Researcher: The target is a YheE family protein from Bacillales: MFENFEIKPLFEDQVHERHQFELNFQGDTYQGVFHDGEINWFHPQPHKELEEEELQAVETEVHKLMGNHLEQ

The starting antibody Fv, numbered sequentially along each chain, is: VH: QVQLVQSGAEVKKPGASVKVSCKASGYTFTKAFMHWVRQAPGQGLEWMGYITHDGRNTNYHQNFKDRVTMTRDTSISTAYMELSRLRSDDTAVYYCARLGIPLEGTNGKNPWGQGTTVTVSS VL: DIVMSQSPSSLSASVGDRVTITCKSSQSLRYGDNSIIFLAWYQQKPGKSPKLLIYWASERASGVPDRFSGSGSGTDFTLTISSLQPEDFATYYCQQSFDSPTFGQGTKLEIK

This is the structural model for those sequences.
């Protein structure tokens, strides 16, 4: 389902804990920032391109991967 | 520091094509989508589209979809926008830009190129 | 496309004045109640490219003086210059990046 998942901090200070991430799904590249436990997608917005079931699967995987990444 | 440096001004006739280049320095070119925005004389800003950081995907505004091509050459950190079948109302300054998010290493800035003036006249 | 409506289209003011420019979007610029709002403000001087002032509605870009501030949520946004300086006379644009980017029509700020 996912080909790439790259997590990069947007800022390196603790006040602005923001984690940029990227993933590929079905040949399209999506990027966003994970902040306060929420996914904030950059354009292009996956919810404009994906069916509801696909979107739920993608967001579940982002939460899982970000949860594992942040615990390290 | 992050810089986007664009190719020089162009004068074209209707029906021709123009290809504008945008060279990035001071950041990893492969991390950011490249957007293109134009501004006709005395007018506001008009988004044309983007190309992804790896060059695999493009997204064009409907107004340009059948005439614009955006490409990248990562070996020289350069993005390109080509507009074909030029009309007089395509006369504008064309910008490459980073929009909507700060780049890593830009310290909260989104750079724009200096602009490329394209004049289309018969 | 998300429509961005700015007001006023032009404004005359004196050095030292407090200036407020407003921008209204045709839809929300955030996911539900998420804290990030995909709204930016740009300053453009004649013959120059736009310069980012504010991103995510209220975050100042690096090097932007603290007299510039942004606020708002939902669909109504403001840019405020608390004490106008000579170098602040320019055209200002709001821009959304929640969907395919669109810009407001611009607000030209002129010296009185």
């Amino acid at each position: 389902m996912f080909e790439n998942f790259e997590i990069k901090p947007l800022f390196e200070d603790q006040v602005h804990e923001r984690h940029q991430f990227e993933l590929n799904f079905q040949g399209d590249t999506y990027q966003g920032v994970f902040h306060d436990g929420e996914i904030n997608w950059f354009h292009p917005q996956p919810h404009k391109e994906l069916e509801e079931e696909e979107l739920q699967a993608v967001e579940t995987e982002v939460h899982k991967l970000m949860g594992n990444h942040l615990e390290q | 520091q992050v810089q986007l440096v664009q190719s020089g001004a162009e004068v074209k006739k209707p029906g021709a094509s123009v290809k504008v280049s945008c060279k990035a320095s001071g950041y990893t070119f492969t991390k950011a989508f490249m957007h293109w925005v134009r501004q006709a004389p005395g007018q506001g800003l008009e988004w044309m589209g983007y190309i992804t950081h790896d060059g695999r995907n493009t997204n064009y505004h409907q107004n340009f979809k059948d005439r614009v091509t955006m490409t990248r050459d990562t070996s020289i950190s350069t993005a390109y926008m080509e507009l074909s079948r030029l009309r007089s109302d395509d006369t504008a300054v064309y910008y490459c830009a980073r929009l909507g998010i700060p780049l890593e290493g830009t310290n909260g800035k989104n750079p724009w190129g200096q602009g490329t003036t394209v004049t289309v006249s018969s | 496309d998300i429509v961005m409506s700015q007001s006023p289209s032009s404004l005359s003011a004196s050095v030292g004045d407090r200036v407020t420019i407003t921008c209204k979007s045709s839809q929300s610029l955030r996911y539900g109640d998420n804290s990030i709002i995909f709204l930016a403000w740009y300053q453009q001087k004649p013959g120059k490219s736009p310069k980012l002032l504010i991103y995510w509605a209220s975050e100042r870009a690096s090097g932007v003086p603290d007299r510039f501030s942004g606020s708002g949520s939902g669909t109504d946004f403001t840019l405020t210059i608390s004490s106008l300086q000579p170098e602040d006379f320019a055209t200002y644009y709001c821009q959304q990046s929640f969907d395919s980017p669109t810009f407001g029509q611009g607000t030209k700020l002129e010296i009185k």

Modeller: All structures and effects of edits here come from computational prediction, not measurement.

Researcher: What does light-chain I36L/F98H, in CDR-L1 and CDR-L3, do?

Modeller: Predicted binding is weaker than for the starting design, which remains the current lead. There, light-chain I36 rests against target N40, while light-chain F98 lies against target Q45 and hydrogen-bonds to it through the backbone. The candidate has no reliable pose, and neither edit can be blamed individually.

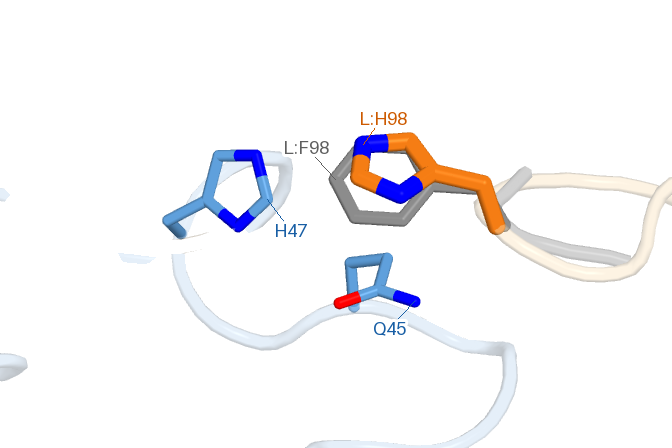
Light-chain F98H laid onto the earlier pose beside target Q45 and H47, with the old side chain gray, the new one orange and target residues blue. The close-ups each come from a single predicted structure, whose polar contacts are dashed; the text counts only contacts that most of the models share.

Researcher: And light-chain P101Q, in CDR-L3?

Modeller: It ranks worse. The proline only grazes target H43, yet with glutamine the binder cannot be placed confidently. Proline restricts the backbone, so its contribution may lie in shaping the loop.

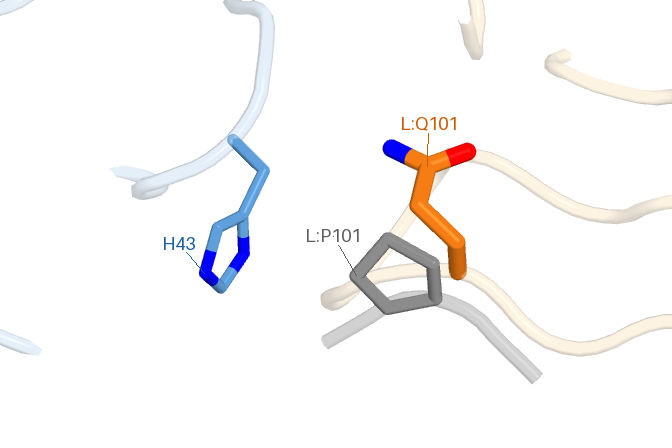
Light-chain P101Q beside target H43.

Researcher: What about heavy-chain L103D, in CDR-H3?

Modeller: This candidate comes out ahead in the prediction and becomes the current lead. Leucine has no consistent partner, whereas aspartate sits against target L10. Heavy-chain T52 and N57 also engage target T29, although heavy-chain R98 approaches the similarly charged target K8 and light-chain S100 loses a hydrogen bond to target H43. The benefit may come from how the whole interface settles.

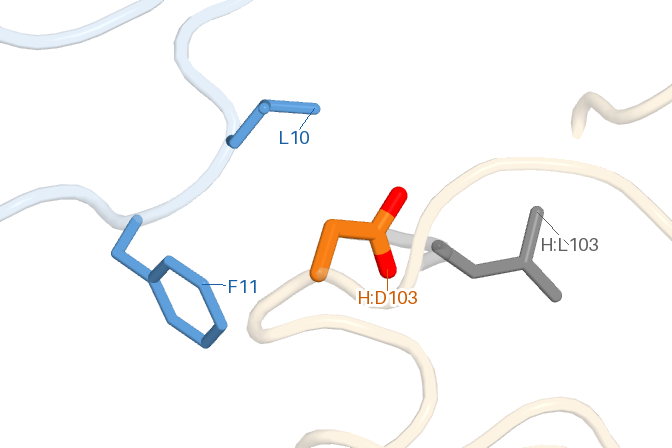
Heavy-chain L103D with target L10 and F11, the old binder laid onto the new pose.

Researcher: How does light-chain I36N fare?

Modeller: Predicted binding is far weaker. In the current lead, this isoleucine nestles against target V33, H35 and N40; with asparagine, no dependable pose emerges. A polar amide is probably a poor substitute for a branched hydrocarbon on that patch.

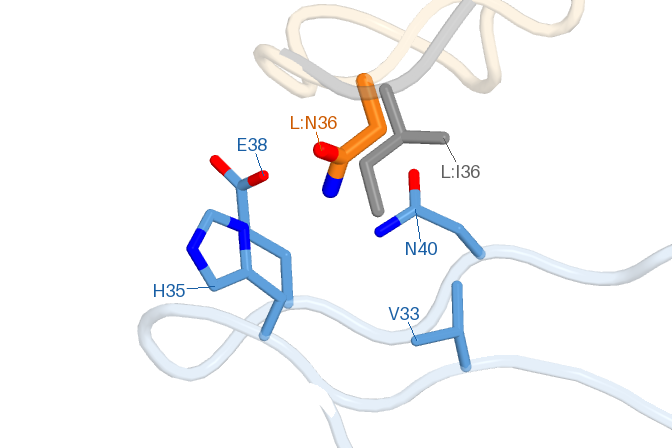
Light-chain I36N with target V33, H35, E38 and N40.

Researcher: What happens with heavy-chain E104K, a charge reversal in CDR-H3?

Modeller: It comes out behind in the prediction. Glutamate lies near the acidic target E12 and D13, so lysine might seem a natural fit. But the glutamate also pairs backbone to backbone with target L10 and hydrogen-bonds to the backbone of E12. Lysine touches target F11 and E12 without those bonds, suggesting that they matter more than relieving the repulsion.

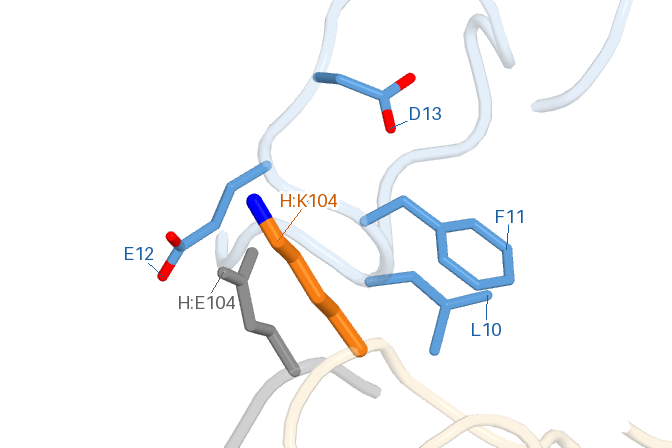
Heavy-chain E104K with target L10, F11, E12 and D13.

Researcher: And heavy-chain F33L, in CDR-H1?

Modeller: That ranks far worse. The phenylalanine ring lies against target T29 and Q31, and the leucine candidate has no trustworthy placement. Leucine is still hydrophobic, so the missing ingredient may be a broad, flat surface.

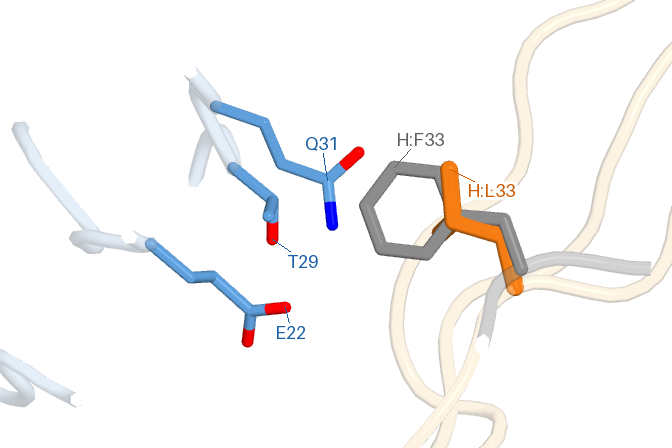
Heavy-chain F33L with target E22, T29 and Q31.

Researcher: What does heavy-chain H53Y do in CDR-H2?

Modeller: It weakens predicted binding. Histidine hydrogen-bonds to target E22, while tyrosine finds no lasting contact, perhaps because its donor group sits too far out. Light-chain S100 regains its bond to target H43, but the current lead stands.

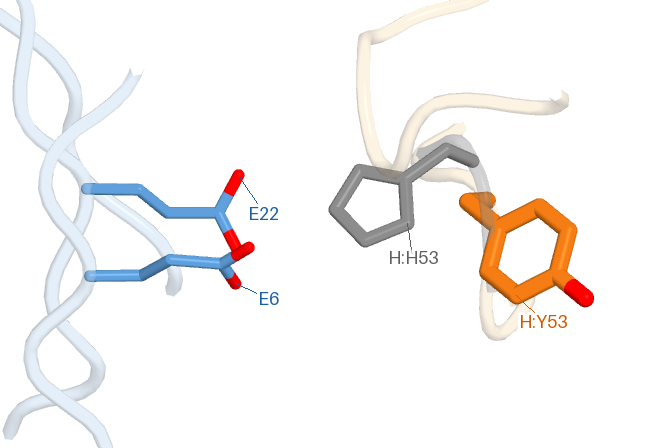
Heavy-chain H53Y with target E6 and E22.

Researcher: How about heavy-chain F29E, in CDR-H1?

Modeller: The candidate ranks worse. Neither residue engages the target consistently, so direct contacts do not explain it. Elsewhere the changes are mixed: light-chain Y31 gains packing with target Q45, for example, while light-chain N34 loses packing with target N40. This phenylalanine usually points inward in antibodies, so a charge might disturb the loop's support.

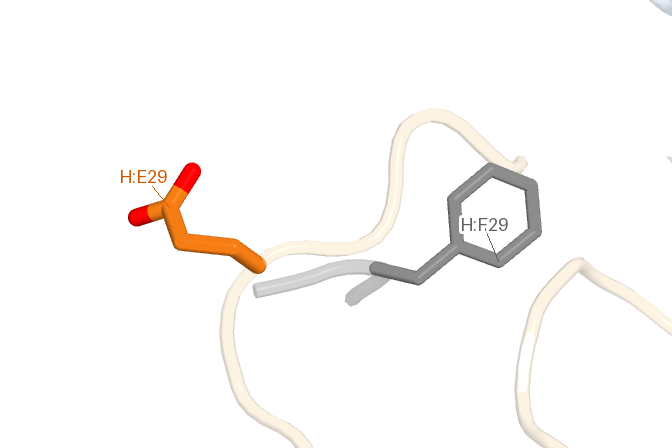
Heavy-chain F29E, the old binder laid onto the new pose, with no target residue close enough to draw.

Researcher: What comes of light-chain N34Y/F38V, both in CDR-L1?

Modeller: It falls far behind in the prediction. Light-chain N34 fits against target E38 and N40, hydrogen-bonding to N40 and the backbone of target I39. Light-chain F38 covers target N40, W41 and F42. The candidate's pose is uncertain; enlarging the amide, shrinking the ring or both could be responsible.

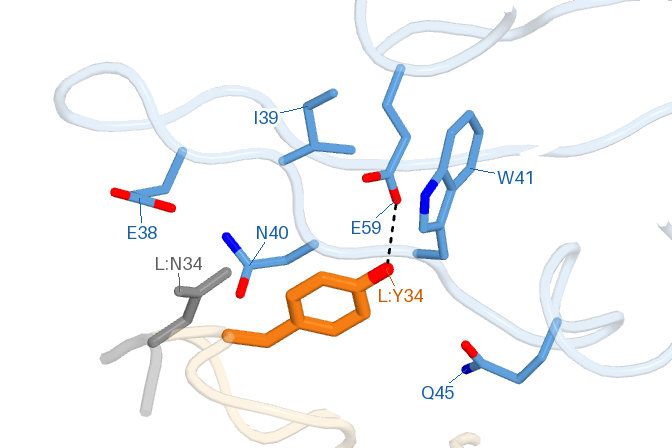
Light-chain N34Y with target E38, I39, N40, W41, Q45 and E59.

Researcher: And light-chain N34D alone?

Modeller: Predicted binding is far weaker, and no convincing pose forms. Aspartate keeps asparagine's shape, but its side chain cannot donate hydrogen bonds and would bring a negative charge beside target E38. Either difference could upset the bonding to target I39 and N40.

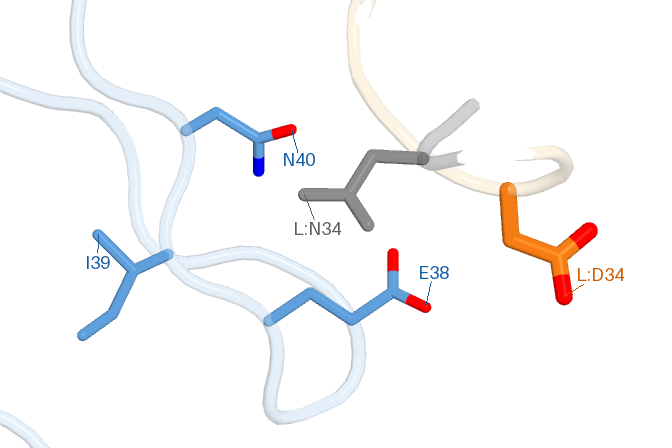
Light-chain N34D laid onto the earlier pose, with target E38, I39 and N40.

Researcher: What about the neighbouring edit, light-chain S35Y?

Modeller: It also ranks far worse. Serine merely brushes target H35 and E38, but tyrosine leaves the binder without a reliable position. There may be too little room for a large ring between light-chain N34, light-chain I36 and the target.

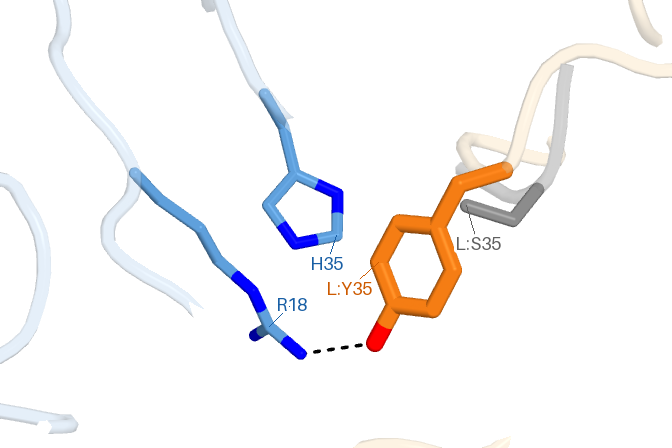
Light-chain S35Y with target R18 and H35.

Researcher: How does heavy-chain G105D, in CDR-H3, compare?

Modeller: Predicted binding is stronger, so it joins heavy-chain L103D in the current lead. Neither glycine nor aspartate holds a steady target contact here. Light-chain Y31 gains packing with target E59, and light-chain S100 loses its backbone bond to target H43. These shifts do not clearly explain the gain, though replacing glycine may make the loop less floppy.

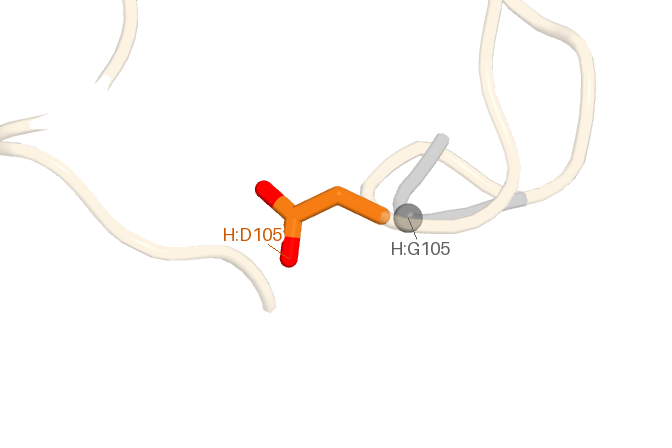
Heavy-chain G105D, with no target residue close enough to draw.

Researcher: What about heavy-chain F33W/light-chain F98Y?

Modeller: The pair ranks better, and both edits enter the current lead. Tryptophan keeps the contacts with target T29 and Q31, extends to target E22 and P44, and hydrogen-bonds to E22. Tyrosine preserves phenylalanine's backbone bonds to target H43 and Q45 and its packing against Q45. Elsewhere, heavy-chain D105 now forms a salt bridge with target K8. Tryptophan's larger ring and NH donor offer a plausible explanation, consistent with leucine's poor showing, but neither edit appears alone, so the credit cannot be divided.

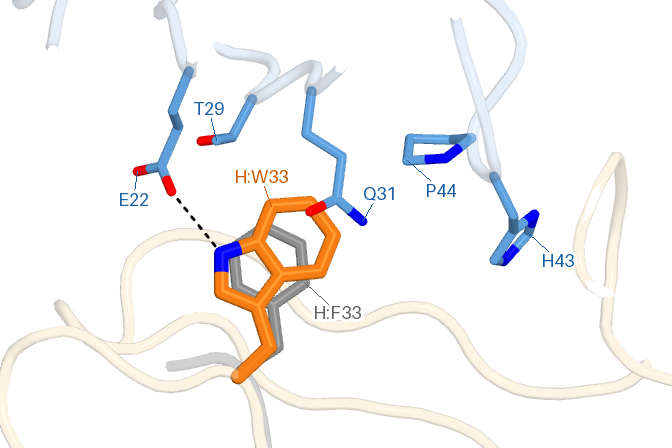
Heavy-chain F33W with target E22, T29, Q31, H43 and P44.

Researcher: And heavy-chain D103M?

Modeller: Predicted binding is about the same, and the current lead keeps aspartate. By now that aspartate forms a salt bridge with target K8 as well as touching target L10. Methionine instead lies along target K8, L10 and Q20, while the loop's backbone bonds shift from target L10 and E12 to P9 and F11. Packing and new bonds may offset the lost salt bridge, so charge alone may not explain aspartate's earlier advantage over leucine.

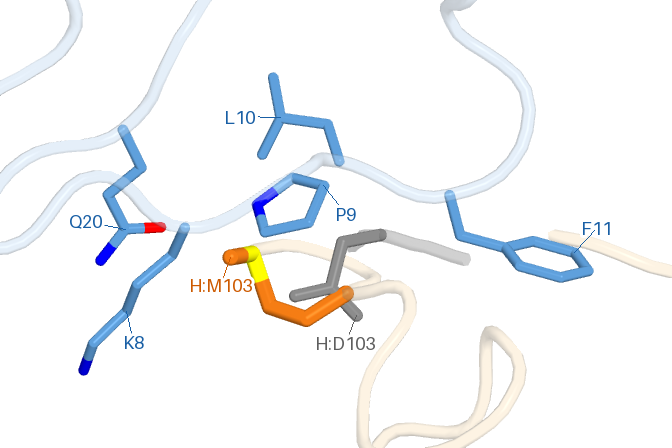
Heavy-chain D103M with target K8, P9, L10, F11 and Q20.

Researcher: What does light-chain N34E/Y98H do?

Modeller: It comes out behind in the prediction. Glutamate still touches target N40, but trades asparagine's bonds to target I39 and N40 for a bond to the backbone of target W41. Histidine retains tyrosine's contacts and adds a hydrogen bond to target Q45. Given the light-chain N34D result, the acidic substitution is the likelier cause, although this pair does not isolate it.

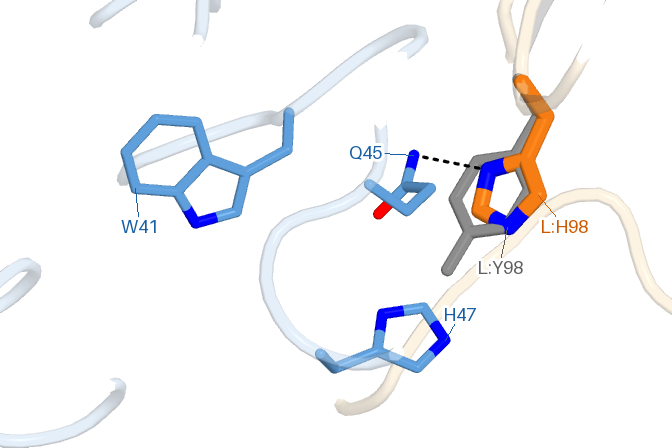
Light-chain Y98H with target W41, Q45 and H47.

Researcher: Which candidate ranks best overall?

Modeller: The one carrying heavy-chain F33W/L103D/G105D and light-chain F98Y. Its predicted binding is far stronger than the starting design's, with moderate confidence in the modelled interface. Its sequence is: VH: QVQLVQSGAEVKKPGASVKVSCKASGYTFTKAWMHWVRQAPGQGLEWMGYITHDGRNTNYHQNFKDRVTMTRDTSISTAYMELSRLRSDDTAVYYCARLGIPDEDTNGKNPWGQGTTVTVSS VL: DIVMSQSPSSLSASVGDRVTITCKSSQSLRYGDNSIIFLAWYQQKPGKSPKLLIYWASERASGVPDRFSGSGSGTDFTLTISSLQPEDFATYYCQQSYDSPTFGQGTKLEIK

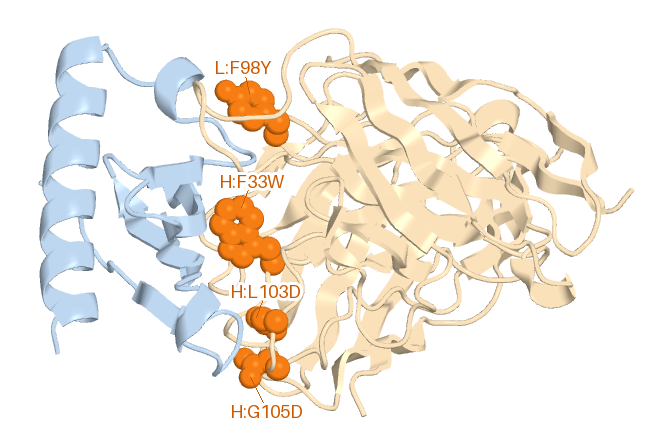
The whole final complex, with the target pale blue, the binder pale orange and side chains that differ from the start as orange spheres.

Researcher: What does this target want from a binder?

Modeller: The predictions favor a closely fitted CDR-L1 around target N40: a neutral amide at light-chain 34, a small residue at 35 and isoleucine at 36. Light-chain F38 covers the neighbouring target aromatics, though its contribution is not isolated. Light-chain 98 holds target H43 and Q45 largely through its backbone, with tyrosine in the best candidate, and light-chain 101 does better as proline.

They also favor a broad aromatic at heavy-chain 33 against target T29 and Q31, and histidine at heavy-chain 53 to bond with target E22. Aspartates at heavy-chain 103 and 105 pair with target K8, although methionine serves about as well at 103, and heavy-chain E104 holds the target backbone at L10 and E12.

The predictions argue against acidic residues at light-chain 34, bulk at light-chain 35, a polar replacement at light-chain 36 and losing the ring at heavy-chain 33. They also caution against reversing the charge of heavy-chain E104 just because its neighbours are acidic, or treating heavy-chain F29 as dispensable because it lacks a target contact.